Substitutions in an antibody Fv against the phosphocarrier protein HPr

The target is HPr from Actinomycetes: MAQRRVTVESEVGLHARPAALFVEAAAKGGGEVTVAKGEGTPVSAKSILAVMGLDVRKGDEIVISADGEDAEELLGRLVEIANAG

The starting Fv, numbered sequentially along each of its heavy (HC) and light (LC) chains, is: VH: EVQLVQSGAEVKKPGESLKISCKGSGYNLAESFFGWVRQMPGKGLEWMGMIFLLDSSTYYSEKFKVQVTISADKSISTAYLQWSSLKASDTAMYYCAREDTVFERGFQYWGQGTLVTVSS VL: DIVMTQTPLSLSVTPGQPASISCRSSQSLYNSFLDDRLHWYLQKPGQSPQLLIYEVSSRASGVPDRFSGSGSGTDFTLKISRVEAEDVGVYYCMQEGLKIYTFGQGTKVEIK

Backbone model:
Amino acid sequence: MAQRRVTVESEVGLHARPAALFVEAAAKGGGEVTVAKGEGTPVSAKSILAVMGLDVRKGDEIVISADGEDAEELLGRLVEIANAG
Amino acid sequence: EVQLVQSGAEVKKPGESLKISCKGSGYNLAESFFGWVRQMPGKGLEWMGMIFLLDSSTYYSEKFKVQVTISADKSISTAYLQWSSLKASDTAMYYCAREDTVFERGFQYWGQGTLVTVSS
Amino acid sequence: DIVMTQTPLSLSVTPGQPASISCRSSQSLYNSFLDDRLHWYLQKPGQSPQLLIYEVSSRASGVPDRFSGSGSGTDFTLKISRVEAEDVGVYYCMQEGLKIYTFGQGTKVEIK
Repeated sequence: MAQRRVTVESEVGLHARPAALFVEAAAKGGGEVTVAKGEGTPVSAKSILAVMGLDVRKGDEIVISADGEDAEELLGRLVEIANAG
Repeated sequence: EVQLVQSGAEVKKPGESLKISCKGSGYNLAESFFGWVRQMPGKGLEWMGMIFLLDSSTYYSEKFKVQVTISADKSISTAYLQWSSLKASDTAMYYCAREDTVFERGFQYWGQGTLVTVSS
Repeated sequence: DIVMTQTPLSLSVTPGQPASISCRSSQSLYNSFLDDRLHWYLQKPGQSPQLLIYEVSSRASGVPDRFSGSGSGTDFTLKISRVEAEDVGVYYCMQEGLKIYTFGQGTKVEIK
């Protein structure tokens, strides 16, 4: 299990195109992938509904967790998507 | 059935303002990107920017970022492209195009185009 | 911005013969864990553009199988196995980056 804590820099937060790209990348991960807003309850990062439901906005902190053999590379990509803004 | 209907052709003078529109119909409009594409006479396509209709989040090409404003009114499923002061070099065909957020398979739907002519 | 460069810019083809159009990006379009977002559009004379190929190699609805796309990284190709009169127009590649989309310059295809 690998983890990243990220302050979201995307102007739209995890909505619109960043959310779609985030979920697409997470869905291609080999193991479980979750995202939480601050200290909140993690949700599956493989569900667009769950991710958008967090209502993550620019400046919010999120915690992304992944397992599987590709977890570190996947986390790097997800951080890049969250910061593309 | 998905349709994008653009406002009619415009003939303007340099220095005038202009706001053109693109009205969408069909499913999932709120969860779509509406993009604006310029085609100068005899030239190729240029992506200007796009807006996510639901929350008005906007993205701009660096070239067009300070030249135009992209906006939307989601209550009538309409995106806008706006100039505060037109130049003769703004003479072009302007297309709107739609990309569905869920599928993101490029611009699947295109408006008929709005011809903008700016001359003295 | 990523620059997309098409070659040739103009192509004159005898009907029934193959055509090939190249699209090269100024930096790799590869993104781990994401589909390659390189699309092809056709603009027939007097018409709005239409989506032809999405995600490098997938044909849009209604597109004949004589159209095919391939490539990866920085180099992408659109092929028409047998050019027909209805295929005339200008072909554009387009990349979808994280925030910015970019068209190539276009390739005009004409019948000889």

All structures and binding effects described here are computed, not measured in a laboratory.

Problem: What happens to binding in the HC Glu104Phe/LC Leu98Asn variant?

Solution: It likely goes down. In the parent sequence, HC Glu104 forms a salt bridge with HPr Arg17, while LC Leu98 makes a backbone hydrogen bond to that arginine and rests against HPr Glu80 and Ala84. The variant cannot be placed reliably, but losing the charge pair or the nonpolar contact could explain the drop.

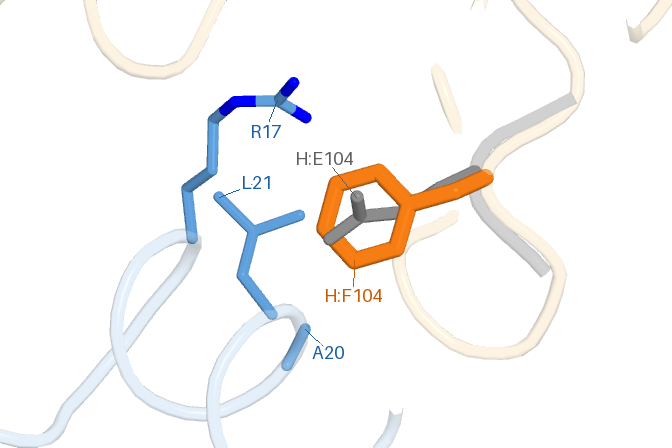
HC Glu104Phe is overlaid on the parent pose near HPr Arg17, Ala20 and Leu21, with the old side chain gray, the new one orange and target residues blue. These views use one predicted model apiece and draw its polar contacts as dashes; the discussion ignores those that don't recur across predictions.

Problem: Would HC Phe52Leu/LC Arg37Glu strengthen the grip on the target?

Solution: No, the predicted grip weakens greatly, and no dependable structure emerges. HC Phe52 originally touches HPr Ala16, and LC Arg37 pairs with HPr Glu24. Reversing that charge may turn attraction into repulsion, though the smaller leucine could also contribute.

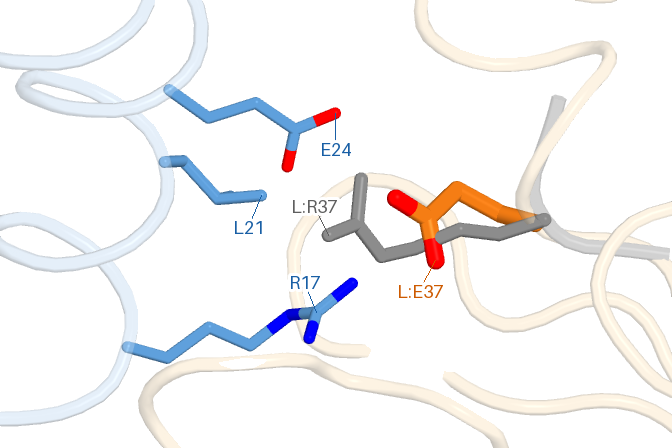
LC Arg37Glu is overlaid near HPr Arg17, Leu21 and Glu24.

Problem: What is the expected affinity change for HC Phe33Glu/LC Arg37Thr?

Solution: A decrease is expected. The ring lying against HPr Ala16 and Arg17 is gone, and threonine cannot keep the salt bridge to HPr Glu24. Either loss might matter, and the new geometry is uncertain.

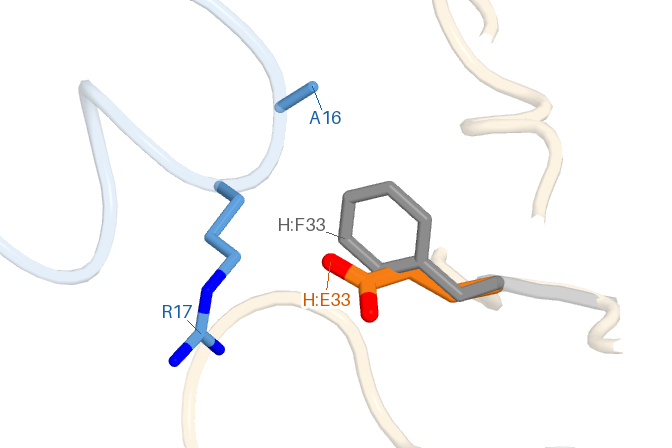
HC Phe33Glu is overlaid beside HPr Ala16 and Arg17.

Problem: For binding, is HC Ser57Ile/LC Ser32Gly an upgrade or a downgrade?

Solution: A predicted downgrade, with no settled binding mode. In the parent, HC Ser57 touches HPr Val12, and LC Ser32 hydrogen-bonds to HPr Glu73 and Arg77. Isoleucine may crowd its site, while glycine removes a hydroxyl and may loosen the loop.

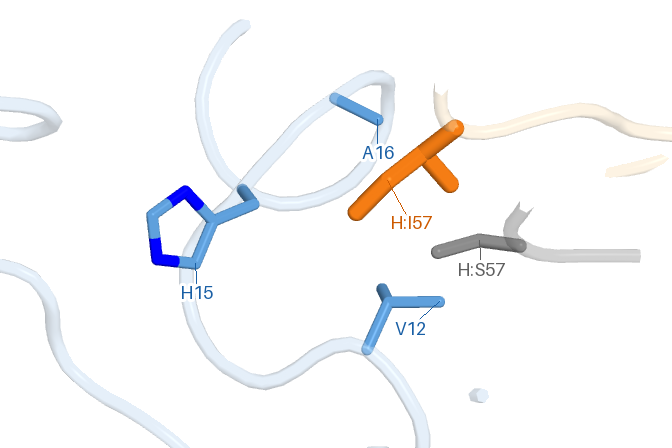
HC Ser57Ile appears with HPr Val12, His15 and Ala16.

Problem: Is LC Asp35His affinity-enhancing, affinity-reducing or neutral?

Solution: Strongly affinity-enhancing, by prediction. The aspartate in CDR-L1 has a salt bridge to HPr Lys28 and a backbone hydrogen bond to HPr Glu24, but sits close to that glutamate's negative charge. Histidine makes no lasting contact, so the benefit plausibly comes from relieving repulsion and letting the Fv shift. In the new pose, HC Phe33 and HC Thr101 reach HPr Ala20 and HC Leu54 meets HPr Leu49, while LC Phe33 leaves HPr Ala25, Lys28 and Asp70. This variant becomes the parent sequence.

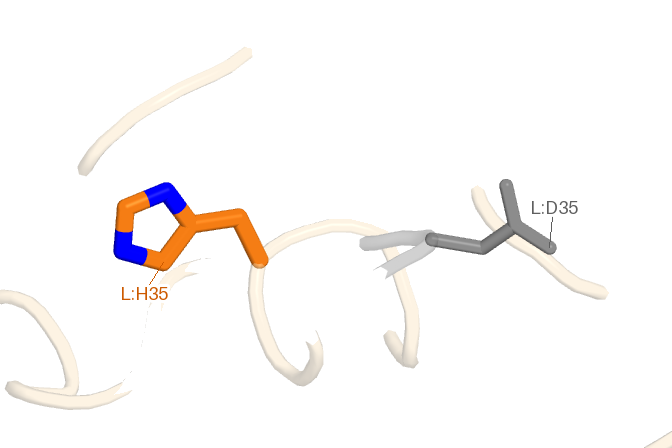
LC Asp35His is shown with the old binder laid onto the new pose.

Problem: What happens to binding with HC Arg105Tyr/LC Glu96Asp?

Solution: It likely goes down. HC Arg105 forms a salt bridge with HPr Glu24, whereas tyrosine leans on HPr Lys28. The shorter LC Asp96 hardly reaches HPr Arg17, its predecessor's charge partner. New contacts to that arginine from HC Met50 and HC Glu99 apparently fail to compensate.

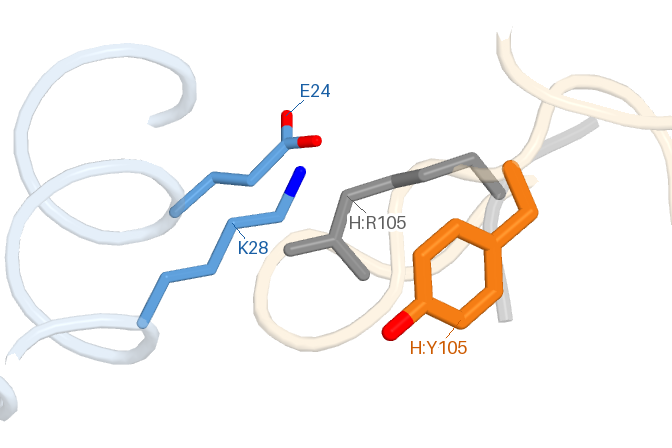
HC Arg105Tyr appears with HPr Glu24 and Lys28.

Problem: Would HC Phe52Met/LC Glu96Asp tighten the grip?

Solution: No, the modelled grip is much weaker, and the arrangement is unresolved. HC Phe52 in the parent spans HPr Ala16, Ile48 and Met52. Flexible methionine may cover this nonpolar patch less well, while aspartate again risks the salt bridge to HPr Arg17.

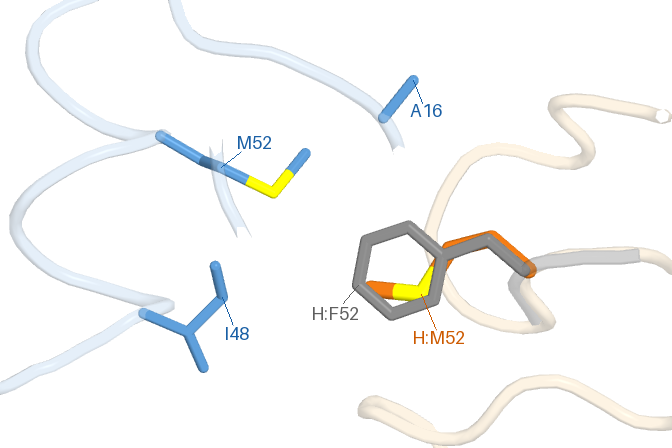
HC Phe52Met is overlaid near HPr Ala16, Ile48 and Met52.

Problem: What affinity change should we expect from LC Phe33Val?

Solution: A computed decrease. Phenylalanine contacts HPr Leu21, Arg77, Glu80, Ile81 and Ala84, of which valine keeps only Glu80 and Ile81. Since this substitution stands alone, it suggests that the site needs breadth as well as hydrophobicity.

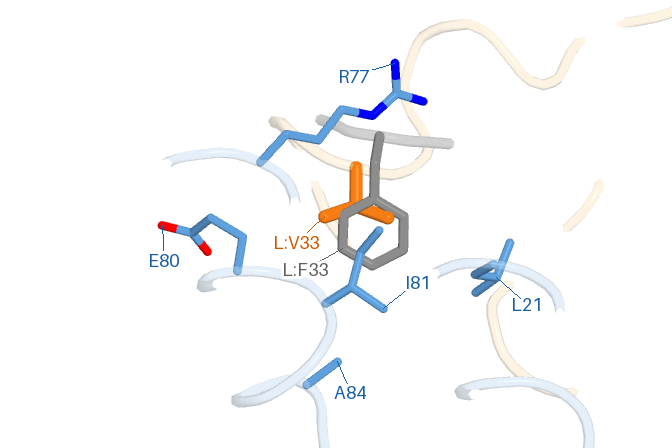
LC Phe33Val appears with HPr Leu21, Arg77, Glu80, Ile81 and Ala84.

Problem: Is HC Asp55Trp/HC Arg105Tyr an upgrade or a downgrade?

Solution: A large predicted downgrade, without a trustworthy pose. HC Asp55 hydrogen-bonds to the backbone of HPr Ala16 and touches HPr Met52. Bulky tryptophan probably cannot reproduce that bond, and tyrosine lacks the charge to pair with HPr Glu24.

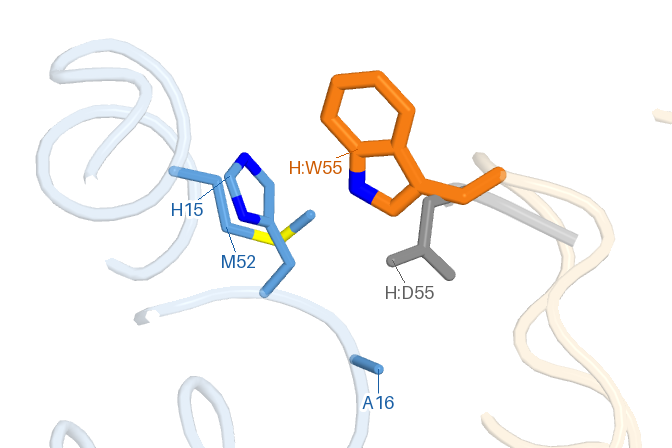
HC Asp55Trp is overlaid near HPr His15, Ala16 and Met52.

Problem: Would you classify LC Arg37Val/LC Leu98Trp as affinity-enhancing, affinity-reducing or neutral?

Solution: Sharply affinity-reducing in the model. Valine forfeits the salt bridge to HPr Glu24, and tryptophan may be too large for leucine's place by HPr Arg17 and Ala84. The variant's own contacts remain unclear.

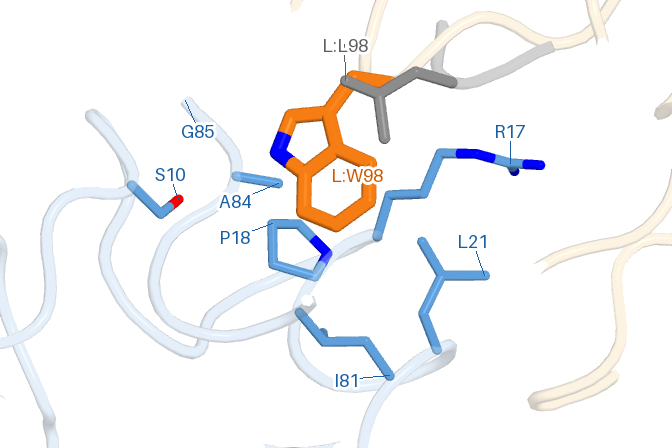
LC Leu98Trp appears among HPr residues including Arg17, Pro18 and Ala84.

Problem: What happens to binding with HC Glu31Met/LC Asp36Glu?

Solution: It likely falls steeply, and no convincing complex forms. HC Glu31 originally rests on HPr Ile48, while LC Asp36 has no persistent target contact. These contacts do not explain so large a loss.

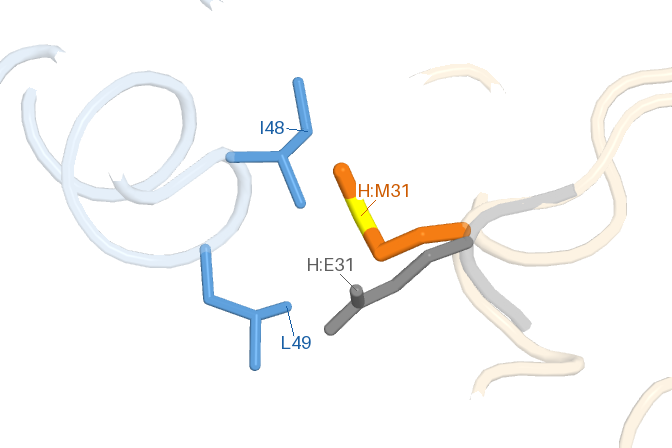
HC Glu31Met is overlaid beside HPr Ile48 and Leu49.

Problem: Would HC Tyr59Phe/LC Gly97Leu strengthen binding?

Solution: No, predicted binding is far weaker. The tyrosine hydrogen-bonds to the backbone of HPr Arg17, and the glycine makes a backbone hydrogen bond to the same residue. Removing the hydroxyl or crowding the glycine site could disrupt this network, although no reliable pose confirms it.

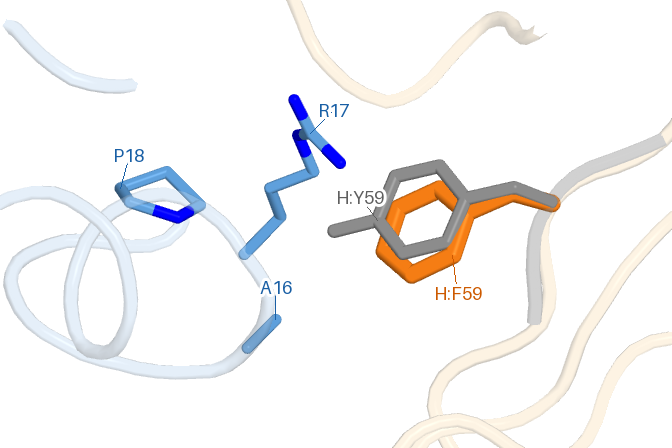
HC Tyr59Phe is overlaid near HPr Ala16, Arg17 and Pro18.

Problem: What is the expected affinity change for HC Leu54Ile/LC Gly97Asp?

Solution: A large decrease is expected, with the docking left uncertain. HC Leu54 fits against HPr Ile48, Leu49 and Met52, where different branching may fit poorly. Alternatively, LC position 97 may have no room for a side chain, even an acidic one near HPr Arg17.

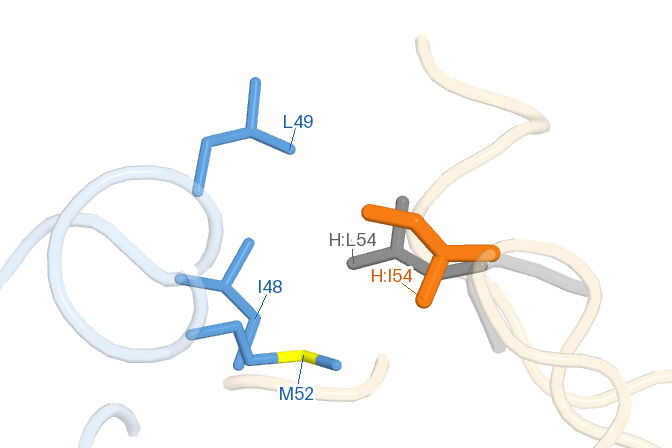
HC Leu54Ile is overlaid near HPr Ile48, Leu49 and Met52.

Problem: Is HC Thr101Val/HC Arg105Lys an upgrade or a downgrade?

Solution: A predicted upgrade. In CDR-H3, valine trades threonine's hydroxyl for a methyl, keeping contact with HPr Ala20 and adding HPr Val23. Lysine preserves the packing and salt bridge with HPr Glu24. A better nonpolar match to this helix is a plausible cause, but neither substitution is tested alone. Both join the parent sequence.

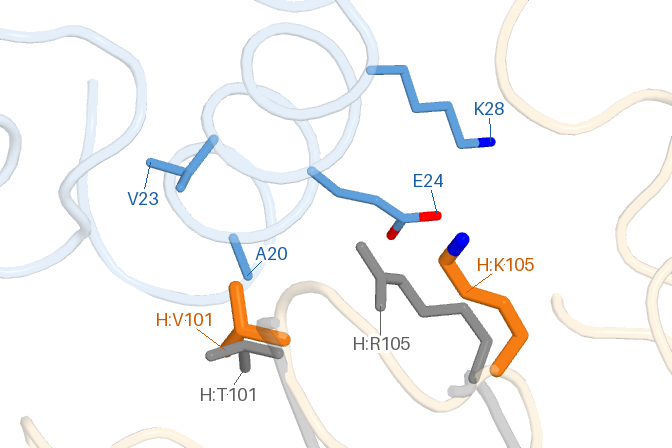
HC Thr101Val/HC Arg105Lys appears with HPr Ala20, Val23, Glu24 and Lys28.

Problem: Is HC Met50Asp affinity-enhancing, affinity-reducing or neutral?

Solution: Strongly affinity-reducing, as computed. Methionine lies against HPr Arg17, and aspartate forms a salt bridge with it, but the Fv moves. Despite gains such as a hydrogen bond from LC Asn31 to HPr Arg77, HC Glu31 and HC Phe52 lose HPr Ile48, and HC Phe33 trades HPr Ala20 for Ala16. The new charge pair seemingly cannot repay the disturbed packing.

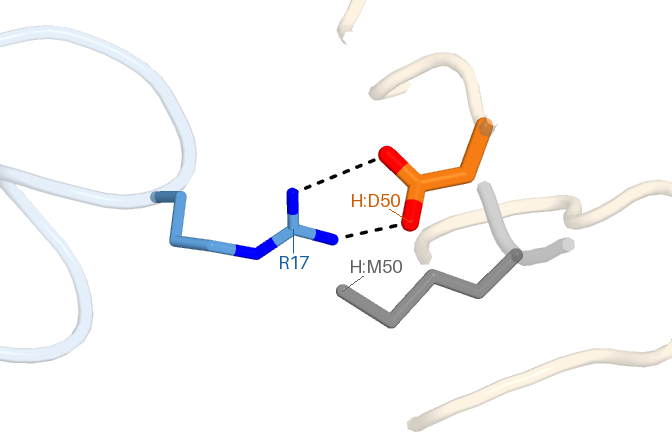
HC Met50Asp appears with HPr Arg17.

Problem: What happens to binding with HC Phe33Val/HC Ser57Asp?

Solution: It likely drops a long way. Valine loses the ring's hold on HPr Arg17 and Ala20, while aspartate touches HPr Ala16 as serine does. Neighboring contacts rearrange, with HC Phe52 leaving HPr Ile48 and HC Leu54 leaving HPr Leu49. The missing ring may be responsible, though the added charge cannot be excluded.

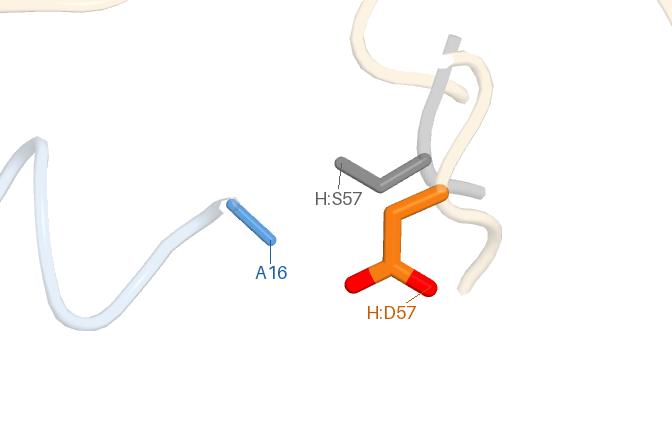
HC Ser57Asp appears with HPr Ala16.

Problem: Would HC Asp100Leu/LC Arg37Lys strengthen the grip?

Solution: Yes, the predicted grip strengthens. Lysine keeps the salt bridge to HPr Glu24 and avoids arginine's close approach to HPr Arg17, though it nears the likewise positive HPr Lys28. HC position 100 has no stable target contact before or after, so any effect there is presumably indirect. Elsewhere, HC Val102 gains HPr Val23, and LC Ser32 gains a backbone hydrogen bond to HPr Arg77. The credit cannot be divided, and both substitutions are kept.

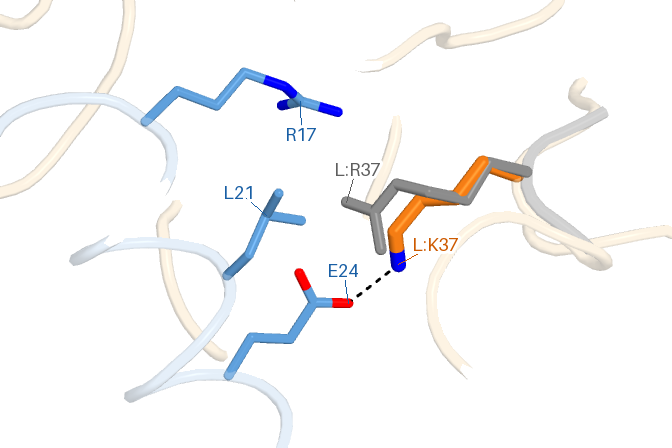
LC Arg37Lys appears with HPr Arg17, Leu21 and Glu24.

The best design overall carries HC Asp100Leu/Thr101Val/Arg105Lys and LC Asp35His/Arg37Lys. Its interface is modelled confidently, and it is predicted to bind far better than the starting Fv: VH: EVQLVQSGAEVKKPGESLKISCKGSGYNLAESFFGWVRQMPGKGLEWMGMIFLLDSSTYYSEKFKVQVTISADKSISTAYLQWSSLKASDTAMYYCARELVVFEKGFQYWGQGTLVTVSS VL: DIVMTQTPLSLSVTPGQPASISCRSSQSLYNSFLHDKLHWYLQKPGQSPQLLIYEVSSRASGVPDRFSGSGSGTDFTLKISRVEAEDVGVYYCMQEGLKIYTFGQGTKVEIK

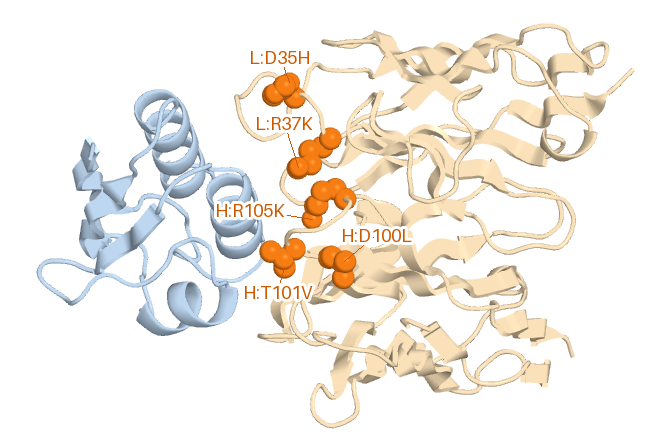
The final complex shows HPr in pale blue and the Fv in pale orange, with substituted side chains as orange spheres.

What, then, does HPr want from a binder? Around HPr Arg17, the predictions favor a full-length glutamate at LC 96, glycine at LC 97, and hydrogen-bonding tyrosines at HC 59 and LC 101, with HC Asp55 bonding to the neighboring backbone. They favor broad rings at HC 33 and LC 33, HC Phe52 and HC Leu54 over the patch around HPr Ile48 and Met52, and valines at HC 101 and 102 along HPr Ala20, Val23 and Ala27. HPr Glu24 is best met by positive side chains, here lysines at HC 105 and LC 37.

The predictions disfavor aspartate at LC 35 or HC 50, even though each forms a salt bridge, as well as smaller replacements for the contact rings and added bulk at LC 97 or 98. The evidence is firmest at LC 33, LC 35 and HC 50, where substitutions stand alone; elsewhere it rests on paired changes or modelled contacts.